Mutating a nanobody against molybdopterin-guanine dinucleotide biosynthesis protein B

The target is molybdopterin-guanine dinucleotide biosynthesis protein B from Endobacter medicaginis.

Target sequence: MRVVGLVGRSGSGKTTLIEAVLPILAACGLRVSTIKHSHKPLALDIEGKDSFRHRAAGAHETLVAGRSGWALHGGRPEHPPGLAALLGRLSPVDLVLVEGFGAESIPRAEICRAARLSQPGGDPLWQDDPSIATLITDAPAAMRAAGWCGTCLPLDDAGAVAAWLAATCG

Starting nanobody, numbered sequentially along the chain: QVQLQESGGGLVQPGGSLRLSCAASGSINDGTAVGWYRQAPGKQREPVAISINEERIYYAEPVKGRFTISRDNAQNKVYLQMNSLKPEDTAVYYCWLFDVLRAPTSWGQGTQVTVSS

Structure prediction before any mutation:
């Protein structure tokens, strides 16, 4: 099982890229799971539903099973889970794409969008984060001019990113 | 970098067939992903079929069962067989090649496919 982090400034297109590559990887016979770190309250349940009421009443975890699948709601605000614990809850797969968890020790690719780089707070993360070994960018020449020496993948080419991810899995 | 030249586009009636060909100036091997993208007027270029290697093949949902990508590594050629064509398939079709070791991505010049009564 391989773990690859996808990072980037808000508005750089991380979710759009993941949505584009997942169907390509799946069609190629790879099982791929995702983990997303959200800084906002989770809105995975609807107020008034039984599962929401169980959690509100103090259930440690609530598992809702239905005909087409299941969902587990767990965790407590005072003990947020680390990435290793979340990886341990996933079934074995070929690849896990991790969105967020910038402090964790995993291989990372940064999404660098030219339009986002020019905005306030848009400086690329790789300049201060040596764990970033790959850029996915629409501005490779600008990244090279700024001192990037590693791999560049084209942001507008889901096929190339998918092929690169597939090669990581062997 | 690798140069790509498409051929086989044209005008065809709905329900018809076309076979696109792409000649590559460089080697195609198991480390070379090849494919076809298309761009309809006013839309973004999108993947149609991608062969990451001979075994890992992706087709976009609108073309599944109608289009078949194939590759001839010995001849450095890539093909797209397009059957049961629909007006919605009208686009410029681009040959695409990506080698993880030989970035950047290579694109052909495009060949027009028009499906009209």
């Amino acid at each position: 099982m391989r773990v690859v982090g996808l990072v980037g400034r808000s508005g750089s297109g991380k979710t759009t890229l993941i949505e584009a590559v997942l169907p390509i990887l799946a069609a190629c016979g790879l099982r791929v799971s995702t983990i997303k770190h959200s800084h906002k309250p989770l809105a995975l349940d609807i107020e008034g539903k039984d599962s929401f009421r169980h959690r509100a009443a103090g259930a440690h975890e609530t598992l809702v099973a239905g005909r087409s699948g299941w969902a587990l709601h767990g965790g407590r605000p005072e003990h947020p889970p680390g990435l290793a614990a979340l990886l341990g809850r996933l079934s074995p797969v070929d690849l896990v794409l991790v969105e967020g968890f910038g402090a964790e020790s995993i291989p990372r690719a940064e999404i660098c969008r030219a339009a986002r780089l020019s905005q306030p707070g848009g400086d690329p993360l790789w300049q201060d984060d040596p764990s970033i070994a790959t850029l996915i960018t629409d501005a490779p020449a600008a990244m090279r001019a700024a001192g990037w020496c590693g791999t560049c993948l084209p942001l507008d080419d889901a096929g190339a990113v998918a092929a690169w991810l597939a090669a990581t899995c062997g | 970098q690798v140069q790509l030249q498409e051929s086989g586009g044209g005008l065809v009636q709905p329900g018809g067939s076309l076979r696109l060909s792409c000649a590559a100036s460089g080697s195609i091997n198991d480390g070379t992903a090849v494919g076809w993208y298309r761009q309809a007027p006013g839309k973004q270029r999108e993947p149609v079929a991608i062969s990451i290697n001979e075994e890992r093949i992706y087709y976009a949902e609108p073309v599944k069962g109608r289009f078949t990508i194939s590759r001839d590594n010995a001849q450095n050629k890539v093909y797209l067989q397009m059957n049961s064509l629909k007006p919605e398939d009208t686009a410029v079709y681009y040959c695409w090649l990506f080698d993880v070791l030989r970035a950047p991505t290579s694109w052909g010049q495009g060949t027009q496919v028009t499906v009209s009564s």

All structures here are computed, and each effect comes from comparing predicted interfaces, with nothing measured.

The first variant is Y58V+F98I. The binder's Y58, in CDR2, rests against target helix residues P23, I24 and A27, while F98, in CDR3, covers the target's L153, A160 and A163. The pair is predicted to diminish binding severely. The model cannot place this nanobody reliably, so there are no new contacts to read. Shrinking two aromatic rings to small branched side chains probably leaves both hydrophobic patches poorly covered.

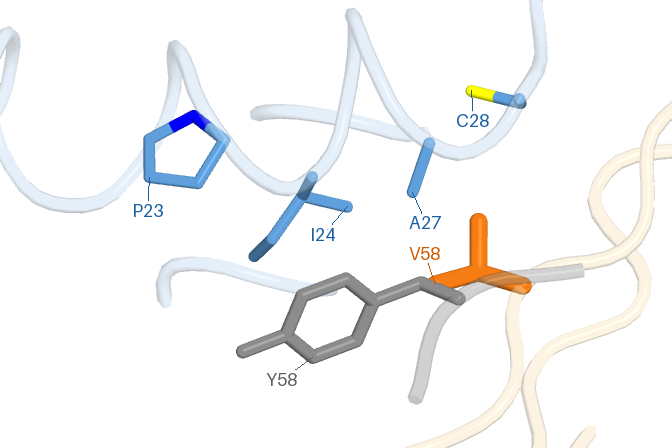
Y58V, with the old side chain gray, the new one orange, and target residues P23, I24, A27 and C28 blue. Throughout, dashed lines are the polar contacts of just the one model drawn; the description keeps to bonds found in a majority of the models.

I52V+Y58H is also made from the starting design. I52, in CDR2, spans the target's C28, A163 and A166, close to the helix that Y58 covers. This is a far poorer predicted binder, again without a dependable pose. Valine is one carbon shorter than isoleucine, and histidine is smaller and more polar than tyrosine, so either could loosen the nonpolar fit of CDR2.

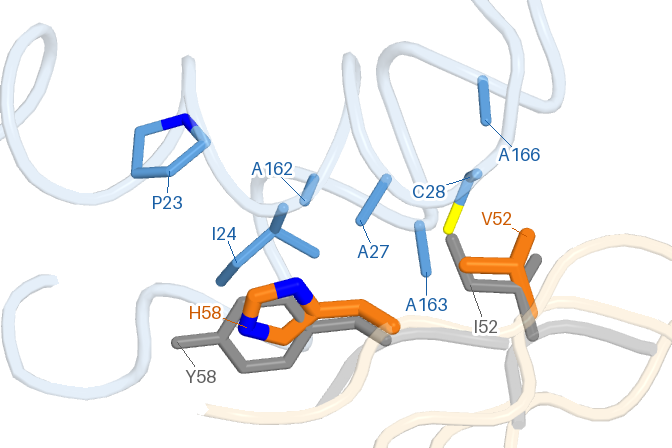
I52V+Y58H with target residues P23, I24, A27, C28, A163 and A166.

G31N+T105R changes a CDR1 glycine with no lasting target contact and a CDR3 threonine that hydrogen bonds to the target's D157. Predicted binding is improved, and this becomes the running best, with both mutations carried forward. R105 lies along the target's P154 and D157 and forms salt bridges with D156 and D157, while N31 stays uninvolved. Other contacts shift: binder I50 and F98 gain the target's G159 and W164, respectively, and framework Y37 leans onto D157 but loses its hydrogen bond to the G159 backbone. A long, positive side chain meeting an acidic loop is the likeliest explanation, though neither mutation is tested alone.

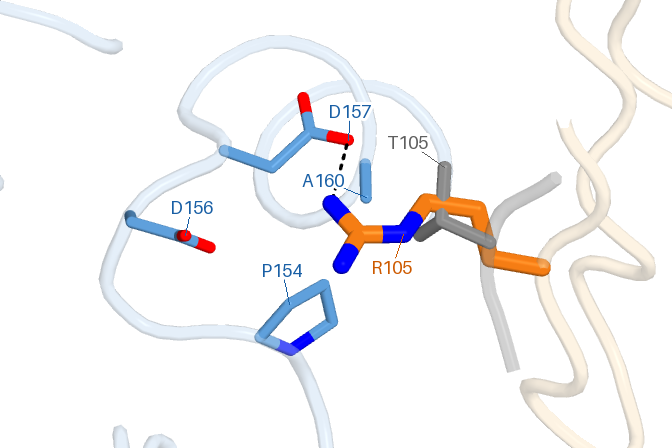
T105R with target residues P154, D156, D157 and A160.

Next is I57M+W96N. I57 only grazes the target's A27 and C28, while W96, in CDR3, hydrogen bonds to D157 and lies over G159 and A160. By the model, the variant is much less likely to bind than the running best. No reliable complex emerges. Tryptophan offers both a hydrogen bond donor and a broad face for the small residues at the start of that helix, and asparagine probably cannot replace the face.

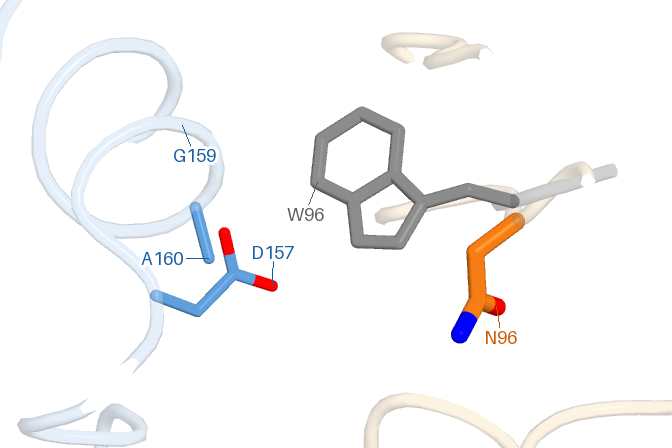
W96N, laid onto the earlier design's pose, with target residues D157, G159 and A160.

I50T+I52V alters two CDR2 isoleucines, the first touching the target's G159 and the second its C28, A163 and A166. Predicted binding is sharply reduced, and the nanobody's placement becomes uncertain. Both mutations remove nonpolar bulk, which may open gaps against the target helices. I52V has now appeared in two large losses, but each time with a partner that could be responsible.

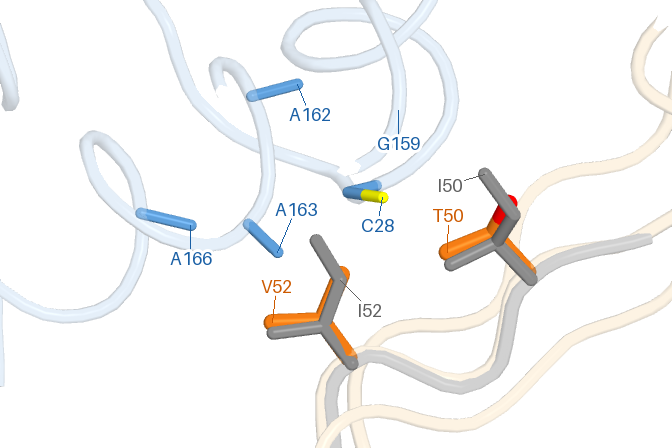
I50T+I52V, laid onto the earlier design's pose, with target residues C28, G159, A163 and A166.

I57L+R105K swaps the isoleucine at the edge of the target's A27 and C28, and the arginine paired with its D156 and D157. The combination is predicted to impair binding. L57 remains marginal, while K105 keeps P154 and the D157 salt bridge but loses D156. The binder's F98 also slips off target A163 and W164. Charge alone may not be enough here, since lysine lacks arginine's flat, multiply bonding tip, although I57L could contribute.

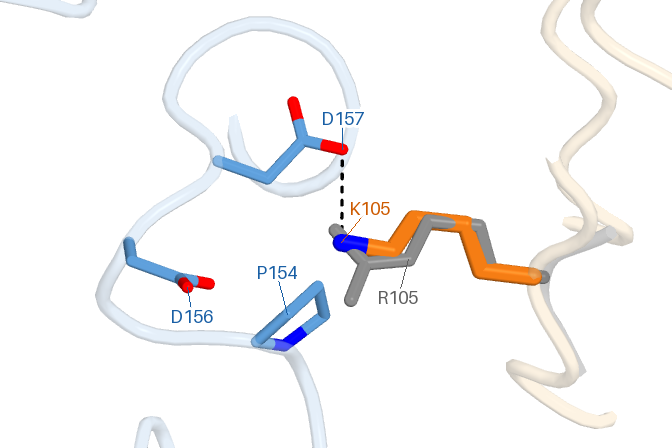
R105K with target residues P154, D156 and D157.

I57L+R105S repeats the leucine and puts a small hydroxyl side chain where arginine meets the target's acidic loop. It is a poorer predicted binder than the running best. S105 hydrogen bonds to target D157, as the original threonine does, and the surrounding contacts largely return to the starting pattern. Losing the salt bridges and the P154 contact is a plausible cause.

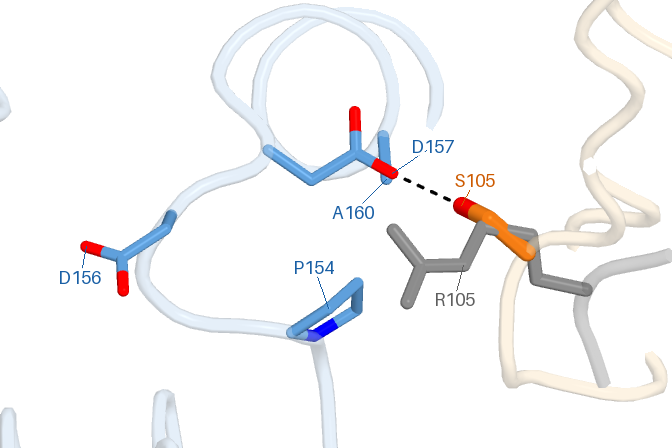
R105S with target residues P154, D156, D157 and A160.

In A33L+F98L, the CDR1 alanine being replaced just brushes the target's A163, and the phenylalanine sits among L153, A160, A163 and W164. Predicted binding is greatly reduced. L33 now reaches A163, but L98 holds only A160, and the binder's V100 loses its contacts with target A163 and A167. The added bulk in CDR1 apparently cannot make up for the reach of the aromatic ring.

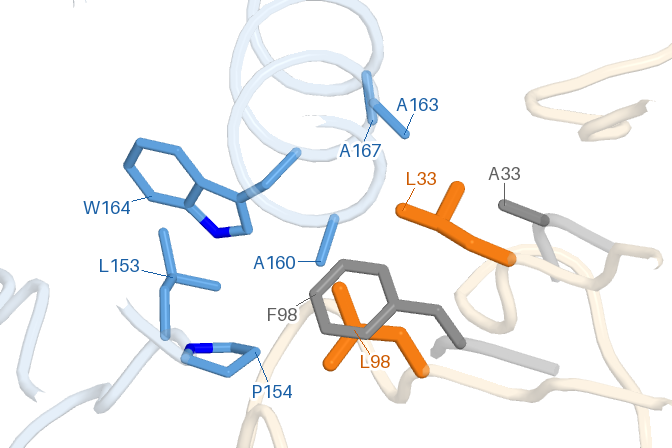
A33L+F98L with target residues L153, A160, A163, W164 and A167.

V100T+P104E falls entirely within CDR3. In the running best, V100 touches the target's A163 and A167, and P104 has no consistent partner. The variant is predicted to boost binding and becomes the running best, so both mutations join G31N+T105R. T100, similar in shape to valine, touches the same alanines, E104 makes no stable contact, and the binder's F98 loses A163. These contacts do not explain the gain.

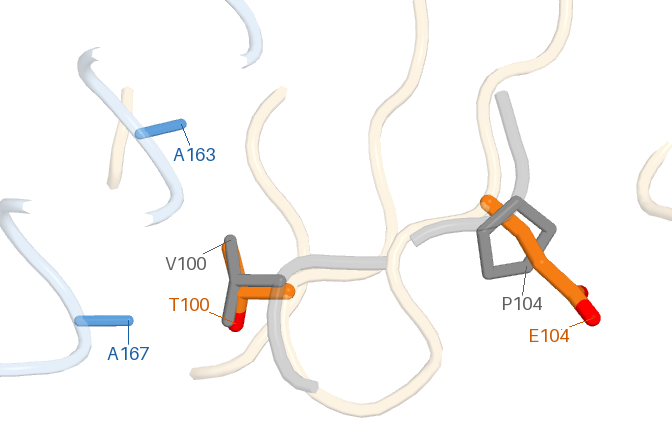
V100T+P104E with target residues A163 and A167.

On this background, Y58R+R105H replaces the tyrosine on the target's I24 and A27, and the arginine that lies along P154 and now forms its salt bridge with D157 alone. The model makes this variant far less likely to bind and finds no convincing pose. Arginine at 58 would bring charge to a nonpolar patch, while histidine at 105 is shorter and mostly neutral, so both sites may suffer.

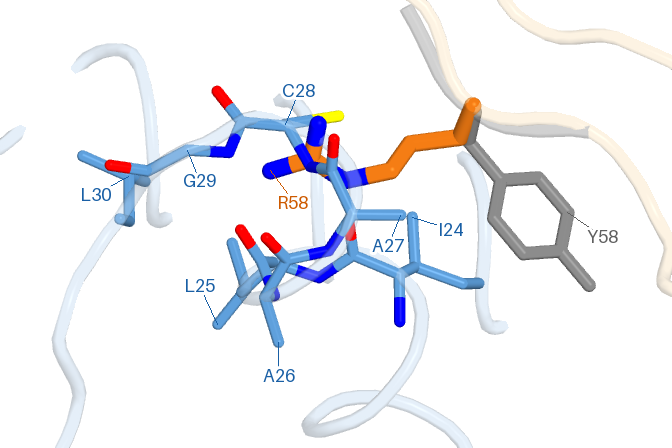
Y58R, laid onto the earlier design's pose, with target residues I24 through L30.

R56F+R105V exchanges two arginines for hydrophobic residues. R56, in CDR2, contacts the target's C28 and hydrogen bonds to the backbone of A166, while R105 pairs with D157. The result is a much poorer predicted binder. F56 keeps C28 and V105 keeps P154, but both polar links are gone. Contacts gained by the binder's Y37, W96 and F98 seem too little to compensate.

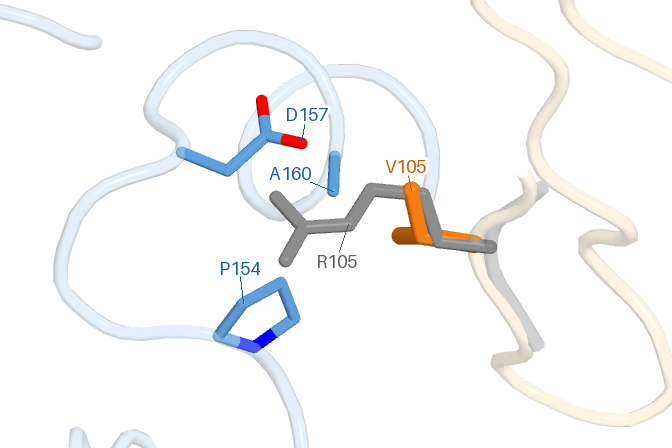
R105V with target residues P154, D157 and A160.

R56F+R105Y puts aromatic rings in place of the same two arginines, the partners of target A166 and D157. It is predicted to impair binding heavily. F56 touches the target's C28 and L30, and Y105 rests on P154 without bonding to D157. Extra ring surface appears to be no substitute for the polar interactions, though the cost cannot be divided between the two positions.

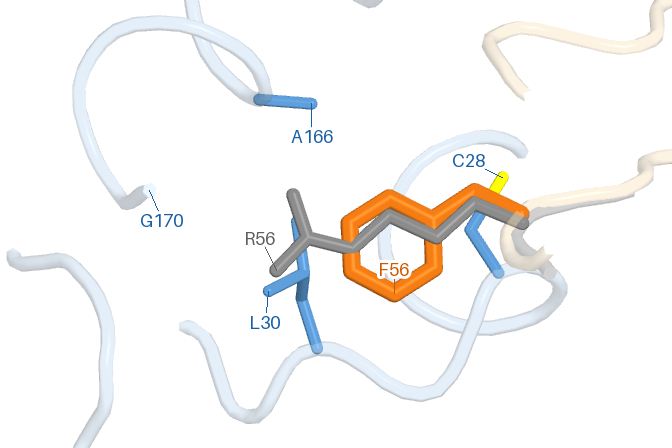
R56F with target residues C28, L30, A166 and G170.

F98P+R105H changes the ring that contacts the target's L153, A160 and W164, along with the arginine at D157. Predicted binding is drastically reduced, and the model settles on no trustworthy arrangement. Proline removes the aromatic surface and a backbone hydrogen bond donor, which may distort CDR3, and histidine is unlikely to maintain the salt bridge.

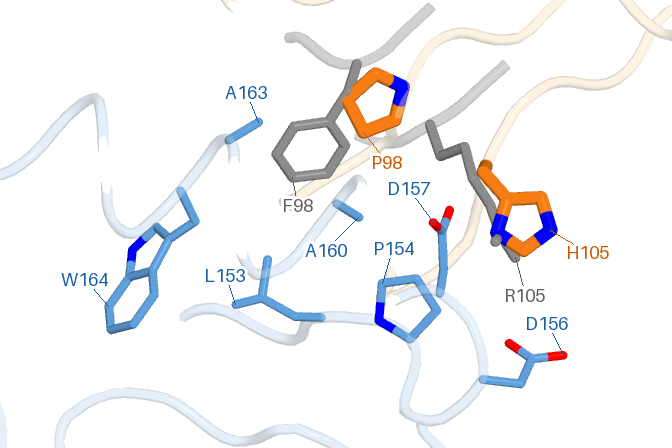
F98P+R105H with target residues L153, P154, D157, A160 and W164.

I50H+R105N replaces the isoleucine over the target's G159 and the arginine along P154 and D157. This pair is predicted to diminish binding strongly. H50 makes only glancing contact with target I24 and G159. N105 keeps P154 and trades the salt bridge for a hydrogen bond, and the binder's Y37 no longer presses against D157. A polar ring may fit poorly over the glycine, adding to the cost of the lost charge.

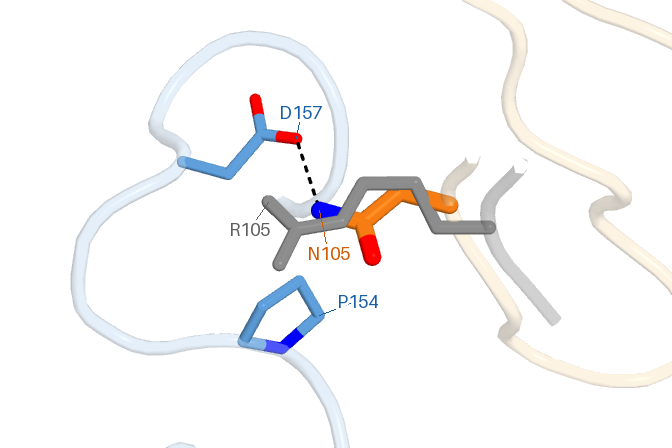
R105N with target residues P154 and D157.

R56N+T100S shortens the arginine that links target C28 and A166, and the threonine on target A163 and A167. The variant is less likely to bind, by the model. N56 stays against C28 and hydrogen bonds to its backbone instead of that of A166. S100 scarcely reaches the helix, and the binder's I52 loses A166. Both shorter side chains probably loosen the hold on this helix.

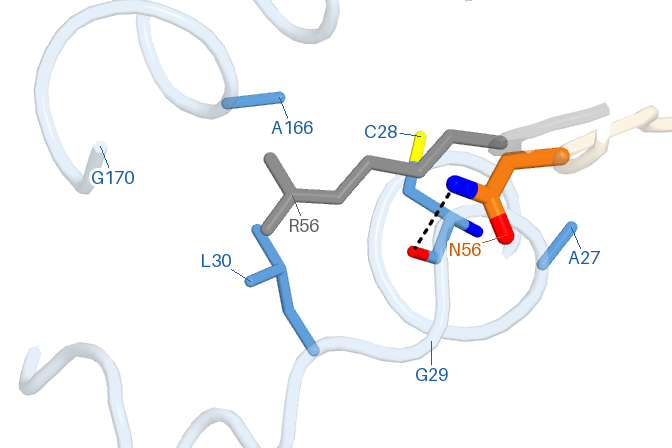
R56N with target residues A27, C28, L30 and A166.

E55G+R105I removes a CDR2 glutamate with no persistent target contact and the arginine paired with target D157. Predicted binding is reduced. G55 makes no lasting contact either, while I105 lies against the target's P154, D157 and A160, and the binder's T100 loses A163. Isoleucine covers the site but cannot form a salt bridge, which may account for the drop, as may a more flexible CDR2.

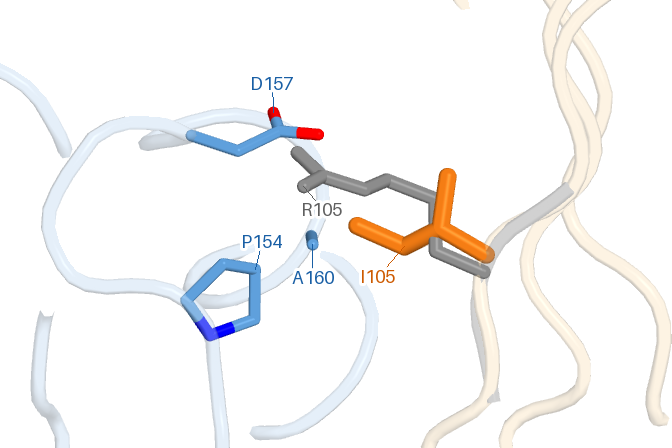
R105I with target residues P154, D157 and A160.

The best design overall is G31N+V100T+P104E+T105R, a far better predicted binder than the start, with a confidently modelled interface.

Final sequence: QVQLQESGGGLVQPGGSLRLSCAASGSINDNTAVGWYRQAPGKQREPVAISINEERIYYAEPVKGRFTISRDNAQNKVYLQMNSLKPEDTAVYYCWLFDTLRAERSWGQGTQVTVSS

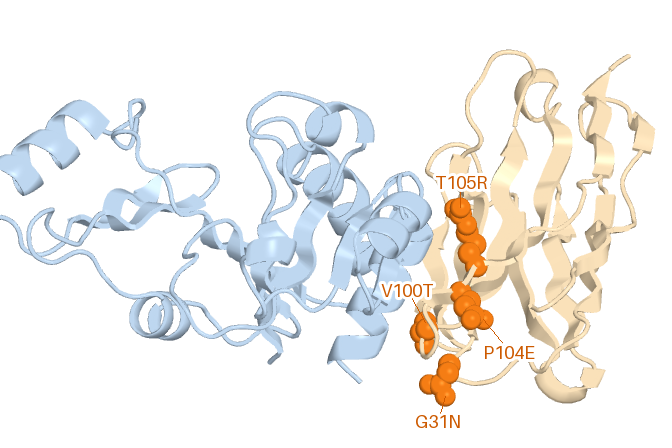
The final complex, with the target pale blue, the binder pale orange and the side chains that differ from the start as orange spheres.

For this target, the predictions favor hydrophobic coverage of two alanine-rich helices, with polar anchors alongside. On the binder, that means isoleucines at 50 and 52 against the target's G159, C28, A163 and A166, an aromatic Y58 on I24 and A27, and the large rings of W96 and F98 around A160. Binder position 100 suits a small branched residue, with threonine in the best design. The target's D157 is the polar focus, taking hydrogen bonds from binder Y37 and W96 and a salt bridge from R105, while binder R56 holds the backbone of target A166.

The predictions disfavor shrinking the aromatics, making the CDR2 hydrophobic residues smaller or more polar, and replacing either arginine, even with lysine at 105. Every variant pairs two mutations, so these preferences are inferences, and the contributions of the binder's N31 and E104 remain unknown.